# Fitting a nanobody to LolB

How can one small protein satisfy a surface where charged side chains, exposed strand backbone and oily patches lie side by side? Covering an oily patch tends to pay, but a polar group stripped of its water needs a new partner. That was the problem posed by this site on LolB, an outer-membrane lipoprotein from Plesiomonas.

The target sequence was: MPKSIYLRLLPLTLVWLLSACVSTPTEPVGPAVSWSAHVQQLNDLSRFQARGTFAYLTPQRRQSARFFLQQKDAEHYQLLLLNPLGGTVLEISAAPGNITLKDNDGKTYQGVNADELVYRLTGMQIPVTNLRHWILGLPGDNDTYTLAGQRLATLQHVTPDGTWMMRYNSYDVNSNPVLPAAMELTQGDQRIKLKIDDWIL

The starting nanobody was: QVQLVESGGGLVQPGGSLRLSCAASGFTFGLYLMTWVRQAPGKGPEWIAVILSDGDTYRTDSTKGRFTISRDNAKNTLYLQMTSLKPEDTALYYCAKEEFLSDPFAYRGPGTQVTVSS

Structure prediction before any mutation:
Amino acid sequence: MPKSIYLRLLPLTLVWLLSACVSTPTEPVGPAVSWSAHVQQLNDLSRFQARGTFAYLTPQRRQSARFFLQQKDAEHYQLLLLNPLGGTVLEISAAPGNITLKDNDGKTYQGVNADELVYRLTGMQIPVTNLRHWILGLPGDNDTYTLAGQRLATLQHVTPDGTWMMRYNSYDVNSNPVLPAAMELTQGDQRIKLKIDDWIL
Amino acid sequence: QVQLVESGGGLVQPGGSLRLSCAASGFTFGLYLMTWVRQAPGKGPEWIAVILSDGDTYRTDSTKGRFTISRDNAKNTLYLQMTSLKPEDTALYYCAKEEFLSDPFAYRGPGTQVTVSS
């Protein structure tokens, strides 16, 4: 090749090589299994424990607590809300048709709907019933969703009062099955941030 | 005993900047959600920025991204960086410590006045 042609082609070649897109290692670490196989593993999880924190944010409210959820089976669970020093501030015990809420003064309240009891006593609109499935990365029957790495990335749940939107920000790659670690749930101008520090299966 | 003391307020021209500080004592600062709140004359209190114990932040839309909350857990100090200040930002600014299911303003400082005027 003539030196003049080589010099003209060499700069263009080097520019193209330098302009090559570099793929970053930002891809999520996910399960090796298909989405349908993952969902089956999640549906087989009837007993689990989760420890973490939540924040509830609206224009008027800013609340946070540590939580401990113990699910014995699909119909029996206990949820503790704790202050940052580990003291229990609210206890929810659920069985079919019987939800009991105990406050930090030891007073008990009973009802049939956990979401309504929590709202009545705290003023927080938290979808406790749906969250028991959503924190596993498991959509309900009427939920729409998107996937990344064969796991939920987003979830949408439509109600007459508005639309809940979940974003799954990270997963605990050390759990089996792989379970969500950080999530953000929104409806209108209210936001619920969830971080799970420890899954016990 | 929880103590919160704000500083850094003052008179500033429109378009100016201020950095507010909140010195905290009497609790384990790094464990708690902290809030900047303002109260303009004739209005109720308005939270403007929140910082969680993990450092994640949330802002109200009313400041249109002009204010940034931060914390230094080693110094037990909360900050609010305010830029592009407008006359409608004139208010008493105070920090608040979160306490679950309590009055959201039960643990707050006396505040620092910010006045934006030409």
């Amino acid at each position: 090749m003539p030196k003049s042609i080589y010099l003209r082609l060499l700069p263009l070649t080097l520019v193209w090589l330098l302009s090559a897109c570099v793929s970053t290692p930002t891809e999520p670490v996910g399960p090796a299994v298909s989405w349908s196989a993952h969902v089956q593993q999640l549906n087989d999880l009837s007993r689990f424990q989760a420890r973490g924190t939540f924040a509830y944010l609206t224009p008027q409210r800013r609340q946070s607590a540590r939580f401990f959820l113990q699910q014995k089976d699909a119909e029996h669970y206990q949820l503790l809300l704790l202050n940052p020093l580990g003291g229990t501030v609210l206890e929810i015990s659920a069985a079919p048709g019987n939800i009991t809420l105990k406050d930090n003064d030891g007073k008990t309240y009973q009802g049939v709907n956990a979401d309504e009891l929590v709202y009545r006593l705290t003023g927080m609109q938290i979808p406790v019933t749906n969250l028991r499935h959503w924190i596993l990365g498991l959509p309900g029957d009427n939920d729409t969703y998107t996937l990344a790495g064969q796991r939920l990335a987003t979830l949408q749940h439509v109600t007459p009062d508005g639309t809940w939107m979940m974003r799954y920000n990270s997963y605990d790659v050390n759990s089996n099955p792989v379970l969500p670690a950080a999530m953000e749930l929104t409806q209108g101008d209210q936001r619920i941030k969830l971080k799970i520090d420890d899954w016990i299966l | 005993q929880v103590q919160l003391v704000e500083s850094g307020g003052g008179l500033v021209q429109p378009g100016g900047s201020l950095r507010l500080s909140c010195a905290a004592s009497g609790f384990t600062f790094g464990l708690y959600l902290m809030t900047w709140v303002r109260q303009a004359p004739g209005k109720g209190p308005e939270w403007i920025a929140v910082i969680l114990s993990d450092g994640d932040t949330y802002r109200t839309d009313s400041t249109k991204g002009r204010f940034t909350i931060s914390r230094d857990n080693a110094k037990n100090t909360l900050y609010l960086q305010m830029t592009s200040l407008k006359p409608e930002d004139t208010a008493l600014y105070y920090c608040a410590k979160e306490e679950f299911l309590s009055d959201p303003f039960a643990y707050r400082g006396p505040g620092t006045q910010v006045t934006v005027s030409s």

Every structure, and every verdict on whether binding rose, fell or held, was computed rather than measured. Each design was compared with the reference, meaning the best design so far. Residues are numbered sequentially along each chain, without an antibody numbering scheme.

## The central strand and its neighbours

We begin in the nanobody's second binding loop, CDR2, with valine 50 to leucine. The valine rested against the target's Arg62. Predicted binding was weaker. The complex could not be placed reliably, so we can only suspect that leucine fitted less well beside the arginine.

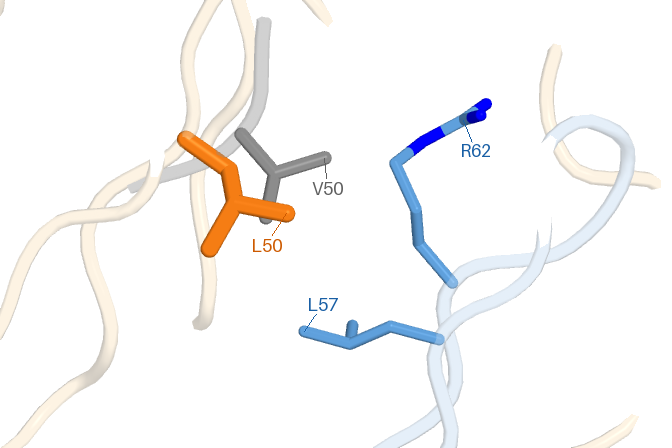
Valine 50 to leucine, with the old side chain gray, the new one orange, and the target's Leu57 and Arg62 blue. Dashes in these pictures mark polar contacts in a single prediction; the description keeps to bonds found in a majority of the models.

Over in CDR3 came glutamate 98 to serine. The glutamate lay against the target's Gln63 and hydrogen-bonded to both the side chain and backbone of Ser64. This mutation was expected to hurt. No dependable structure emerged, but serine was plausibly too short to make those bonds.

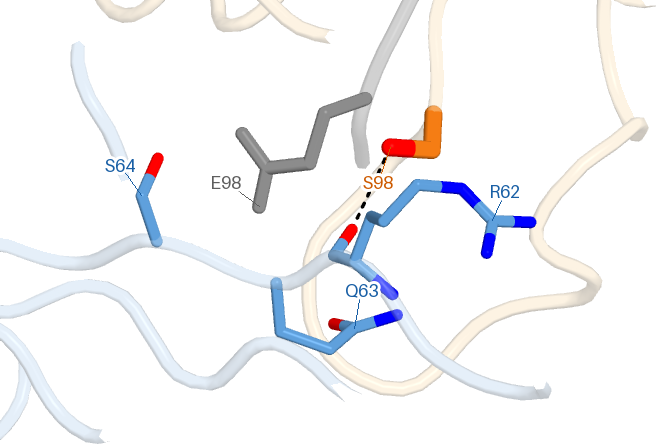
Glutamate 98 to serine, beside the target's Arg62, Gln63 and Ser64.

What about glutamate 98 to aspartate, which kept the charge facing Ser64 and removed one carbon? Predicted affinity was lower. The binding geometry was again uncertain, though the result suggested that the acid's reach mattered.

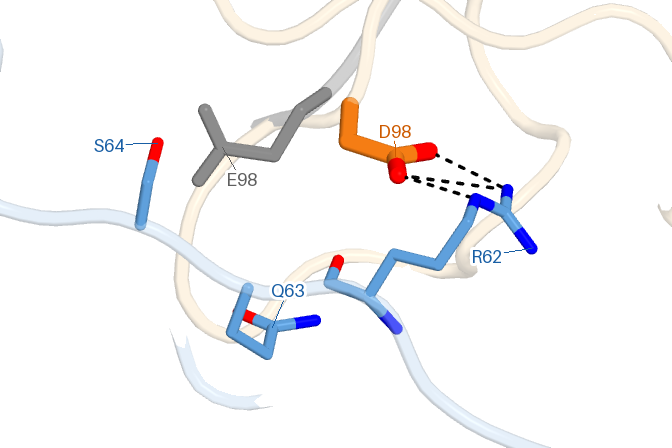
Glutamate 98 to aspartate, with the target's Arg62, Gln63 and Ser64.

Leucine 52 to tryptophan enlarged a CDR2 residue that touched the target's Ala55 and Lys193. It was predicted to diminish binding. Without a trustworthy model of the complex, crowding by the double ring remained a guess.

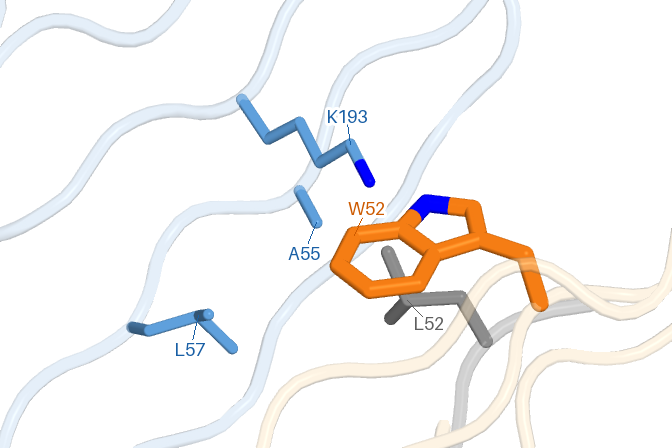
Leucine 52 to tryptophan, near the target's Ala55, Leu57 and Lys193.

The next design combined leucine 52 to proline, at that same spot, with tyrosine 32 to isoleucine, where CDR1 leaned on the target's Pro84. Predicted binding was far weaker, and no clear arrangement was found. Proline may have distorted CDR2, or the tyrosine ring may have been missed; the two effects could not be separated.

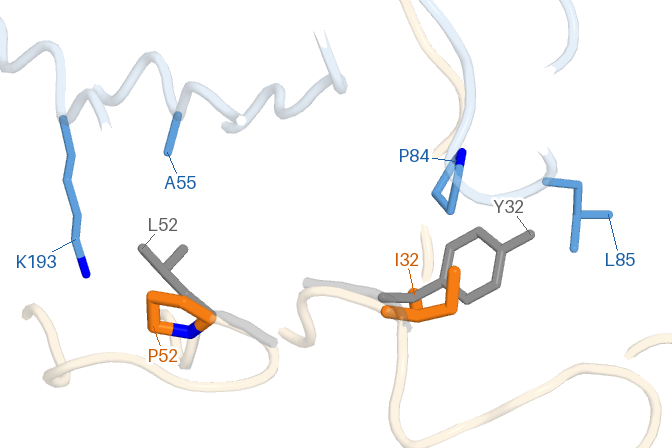
Leucine 52 to proline and tyrosine 32 to isoleucine, overlaid on the reference pose with the target's Ala55, Pro84, Leu85 and Lys193.

## Along CDR3

Glutamate 98 to lysine arrived together with serine 102 to lysine. The glutamate held the target's Ser64, while the binder's serine only grazed Gln63. Predicted binding was reduced. New contacts could not be assigned, but added positive charge near the target's arginines was a possible cause.

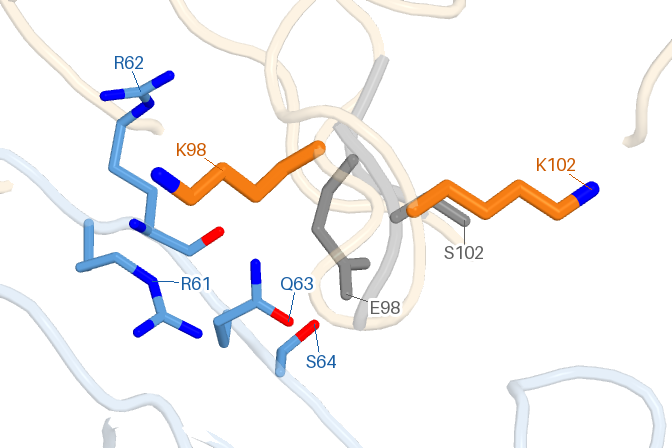
Glutamate 98 to lysine and serine 102 to lysine, overlaid on the reference pose beside the target's Arg61 through Ser64.

Then serine 102 to lysine was tried alone, at the same glancing contact. Predicted affinity was higher, and this design became the reference. That pointed to Lys98 as the liability in the preceding pair. Lys102 itself hardly met Gln63. Elsewhere, the binder's Leu33 gained contact with Ser64, while its Thr35 lost a hydrogen bond to Arg62. These contacts did not explain the gain.

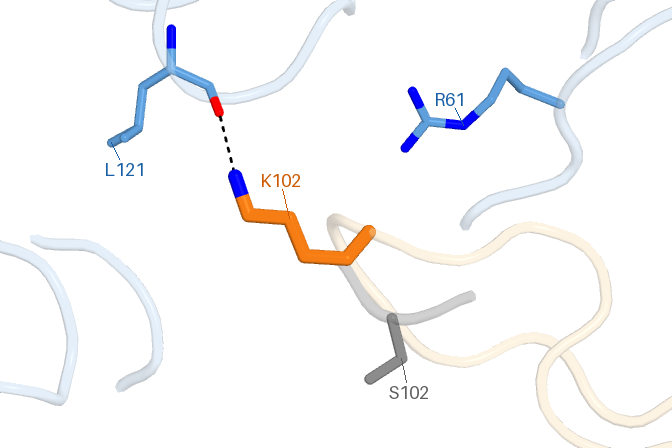
Serine 102 to lysine, with the target's Arg61 and Leu121.

Now consider phenylalanine 100 to threonine. The ring sat among the target's Phe54, Ala65, Leu81, Val89 and Met124, and also touched Gln63 and Ser64. Predicted affinity was much lower. The model offered no reliable placement, but a small polar residue probably could not fill that largely hydrophobic pocket.

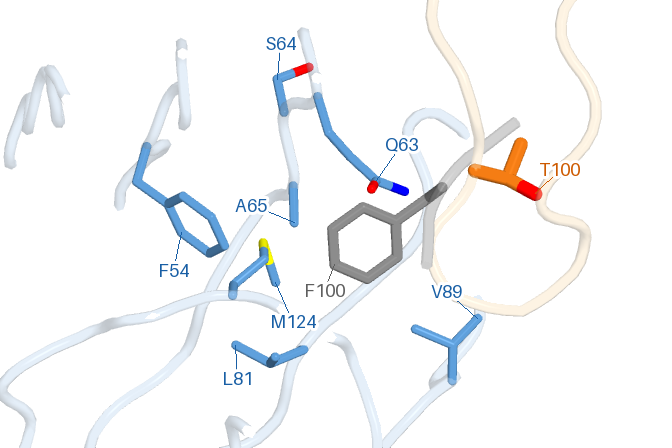
Phenylalanine 100 to threonine, among target residues including Phe54, Ala65, Leu81, Val89 and Met124.

Proline 104 to leucine altered a residue that only brushed the target's Gln60 and Arg62. The mutation was expected to hurt, and it left the complex poorly defined. Because proline restricts the backbone, its job may have been to hold CDR3 in shape.

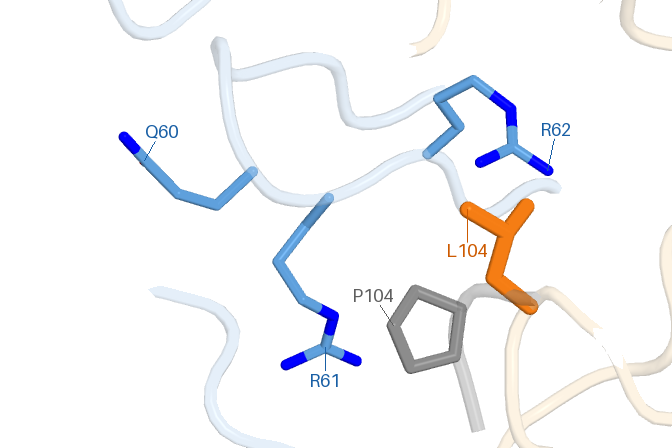
Proline 104 to leucine, near the target's Gln60, Arg61 and Arg62.

## Facing the arginines and lysines

Back in CDR2, tyrosine 58 to glutamate replaced a ring lying against the target's Leu57, Arg191 and Lys193. Predicted binding was far stronger, and Glu58 joined Lys102 in the reference. The glutamate kept all three contacts and formed salt bridges with Arg191 and Lys193. Those bridges apparently outweighed both the nearby negative charge of the target's Glu184 and the loss of a bridge from the binder's Asp54 to Lys193.

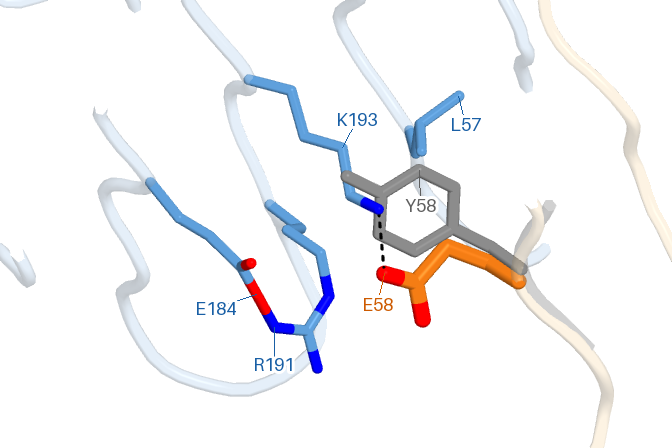
Tyrosine 58 to glutamate, with the target's Leu57, Glu184, Arg191 and Lys193.

Glutamate 98 to aspartate then returned in a different setting, because in this reference the glutamate touched the target's Arg62 and formed a salt bridge with it. Predicted binding was greatly reduced. Aspartate scarcely reached the arginine, and the bridge was gone. In both settings, length seemed to matter.

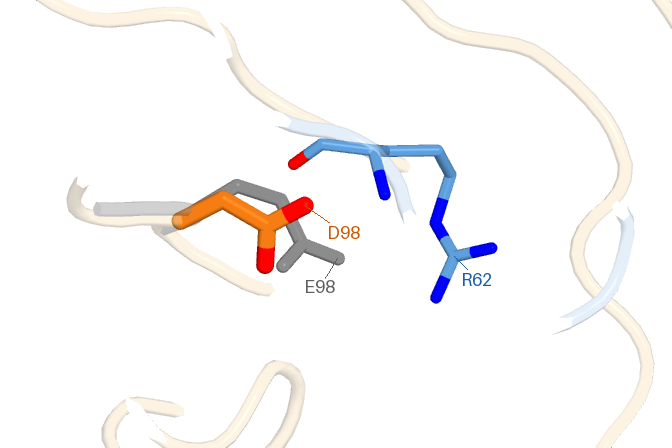
Glutamate 98 to aspartate, beside the target's Arg62.

With leucine 52 to tyrosine, the outgoing side chain now touched only the target's Ala55. The mutation was predicted to diminish binding sharply. Tyrosine contacted both Ala55 and Lys193, but the binder's Leu33 came away from Arg62, and its Val50 from Leu57. As with tryptophan, a large ring may have disturbed the surrounding fit.

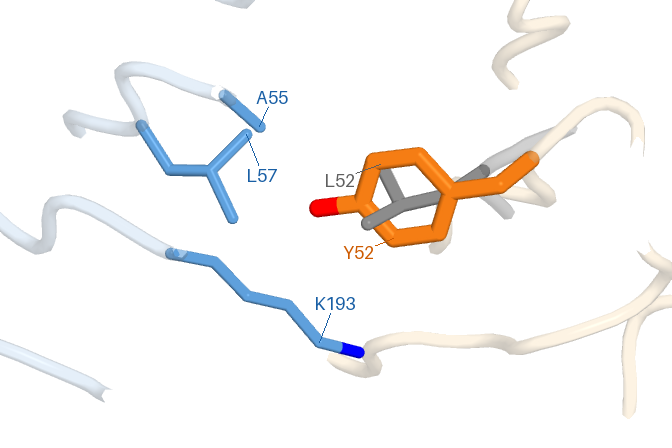
Leucine 52 to tyrosine, near the target's Ala55, Leu57 and Lys193.

## Around Arg62 and Gln63

Valine 50 to aspartate was paired with lysine 102 to glycine. The valine contacted the target's Leu57 and Arg62, and the lysine skimmed Arg61 and Gln63. Predicted binding was improved, so both mutations were carried forward alongside Glu58. Asp50 formed a salt bridge with Arg62, and the Gly102 backbone hydrogen-bonded to Gln63. Meanwhile, the binder's Glu98 left Arg62 and resumed its bonds to Ser64. Giving each acid its own partner may have helped, although neither mutation could claim the credit alone.

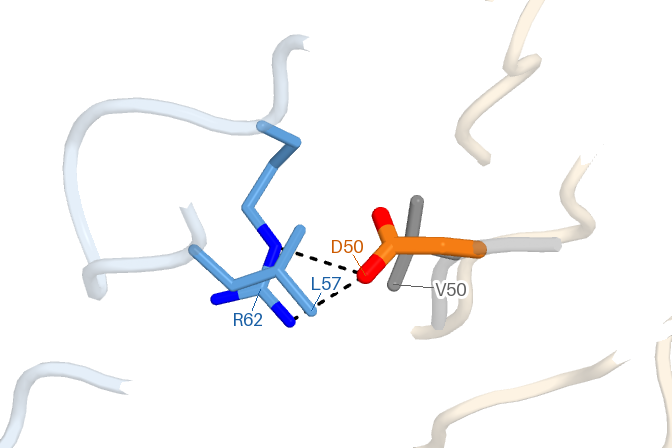
Valine 50 to aspartate, with the target's Leu57 and Arg62.

Next, aspartate 50 to lysine reversed the charge facing Arg62, while phenylalanine 100 to tyrosine added a hydroxyl to the ring in the hydrophobic pocket. Predicted affinity was far lower, with no credible complex to inspect. Charge repulsion, burial of the hydroxyl, or both could have been responsible.

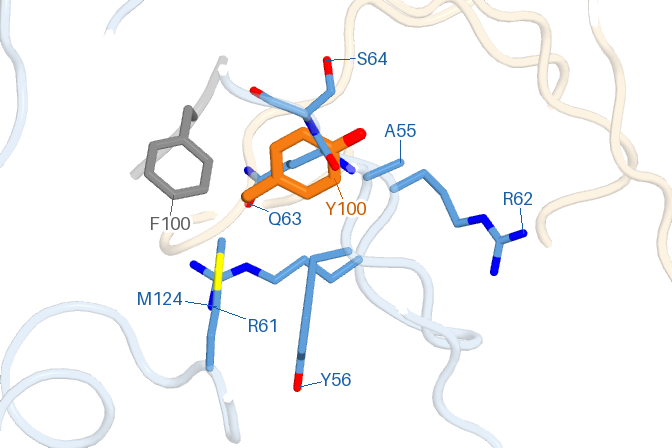
Phenylalanine 100 to tyrosine, overlaid on the reference pose near target residues including Arg62, Gln63, Ser64 and Met124.

Glutamate 99 to serine changed a residue whose backbone hydrogen-bonded to the target's Gln63. Predicted binding was weaker. Serine made only marginal contact there, the binder's Gly102 lost its own bond to Gln63, and Phe100 slipped away from the target's Phe54 and Leu81. The glutamate side chain may therefore have helped position the whole loop.

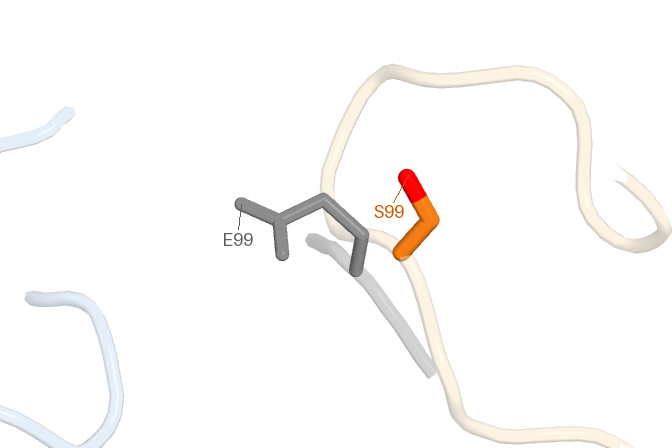
Glutamate 99 to serine, with no target residue near enough to be drawn.

## From the Pro84 loop to the strands

In CDR1, leucine 31 to tyrosine replaced a side chain resting on the target's Pro84. This was expected to hurt. Tyrosine kept that contact and added Leu85, while the binder's Phe105 lost touch with Gln60. The contacts gave no clear explanation, though the larger residue may have shifted how the nanobody sat.

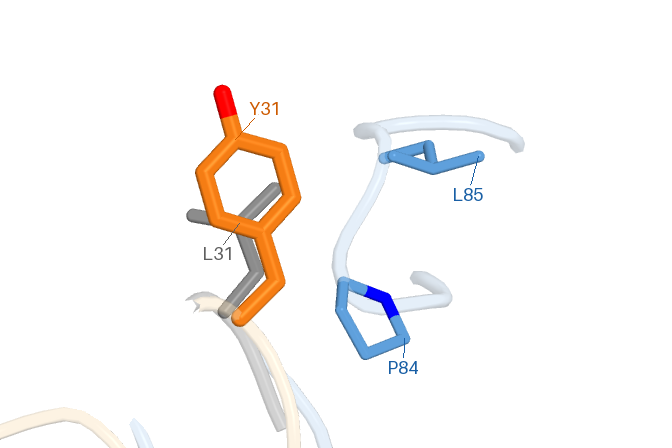
Leucine 31 to tyrosine, beside the target's Pro84 and Leu85.

Leucine 31 to aspartate and aspartate 50 to valine together changed the partners of the target's Pro84 and Arg62. Predicted binding was much weaker. Asp31 barely reached Pro84, and Val50 touched Arg62 without a salt bridge. Both CDR3 backbone bonds to Gln63 also disappeared. Lost hydrophobic contact and lost charge pairing may each have contributed.

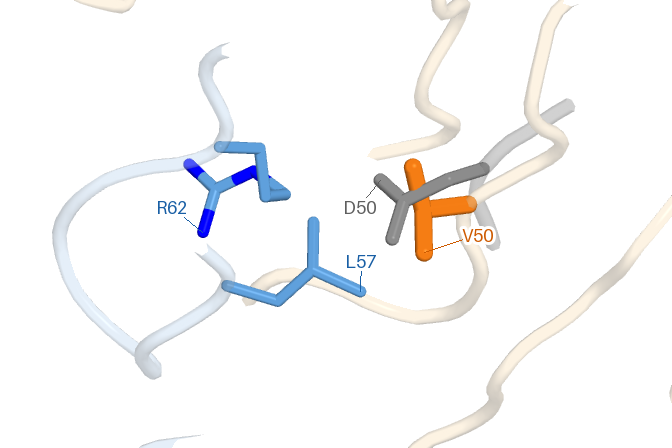
Aspartate 50 to valine, with the target's Leu57 and Arg62.

Aspartate 50 to tyrosine changed only the residue bridging to the target's Arg62. Predicted affinity was far lower. The ring lay against Leu57 and Arg62, but the salt bridge vanished, the binder's Trp47 lost contact with Pro59, and its Glu58 with Leu57. Taken with the other substitutions here, this suggested a preference for a small, acidic side chain.

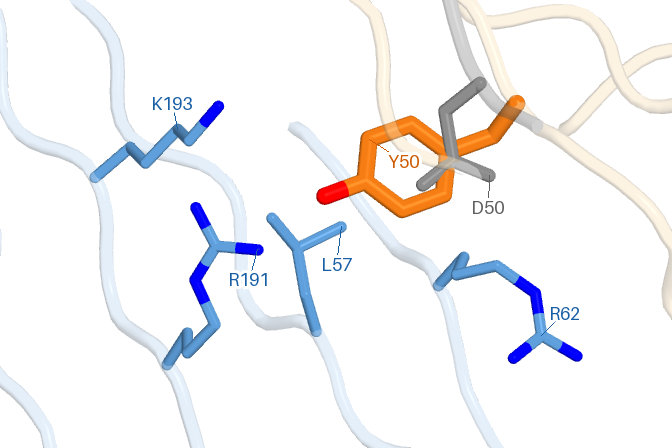
Aspartate 50 to tyrosine, with the target's Leu57, Arg62, Arg191 and Lys193.

## The whole interface

The best design differed from the start by valine 50 to aspartate, tyrosine 58 to glutamate and serine 102 to glycine. Its predicted binding was far stronger than the starting nanobody's, and its interface was modelled with confidence.

Its sequence was: QVQLVESGGGLVQPGGSLRLSCAASGFTFGLYLMTWVRQAPGKGPEWIADILSDGDTERTDSTKGRFTISRDNAKNTLYLQMTSLKPEDTALYYCAKEEFLGDPFAYRGPGTQVTVSS

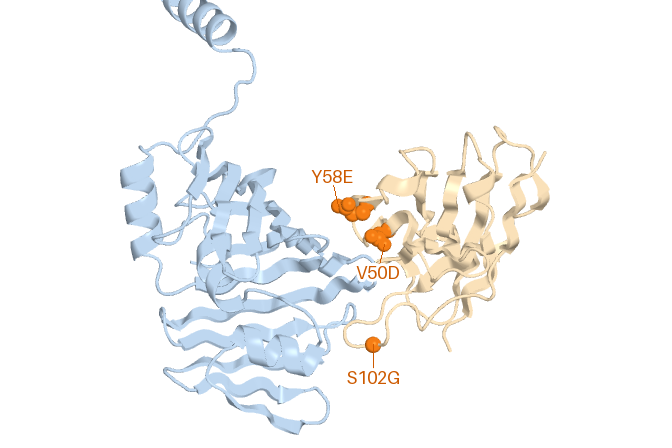
The whole final complex, with LolB pale blue, the nanobody pale orange, and side chains that differ from the start as orange spheres.

So what did this target want from a binder? The predictions favored an acidic CDR2, with Glu58 meeting the target's Arg191 and Lys193, and Asp50 meeting Arg62. The binder's Asp54 and Asp56 added salt bridges, though neither was varied. In CDR3, the predictions favored a full-length glutamate at 98 to reach the target strand, and phenylalanine at 100 to fill the hydrophobic pocket. Glu99 and Pro104 were worth keeping, perhaps for loop shape, while Gly102 offered a backbone bond but was never tested alone.

The predictions argued against large rings at binder positions 31, 50 and 52, a shorter or positive residue at 98, and a small polar one at 100. They favored acids that reached their partners, set beside an aromatic anchor in the oily pocket.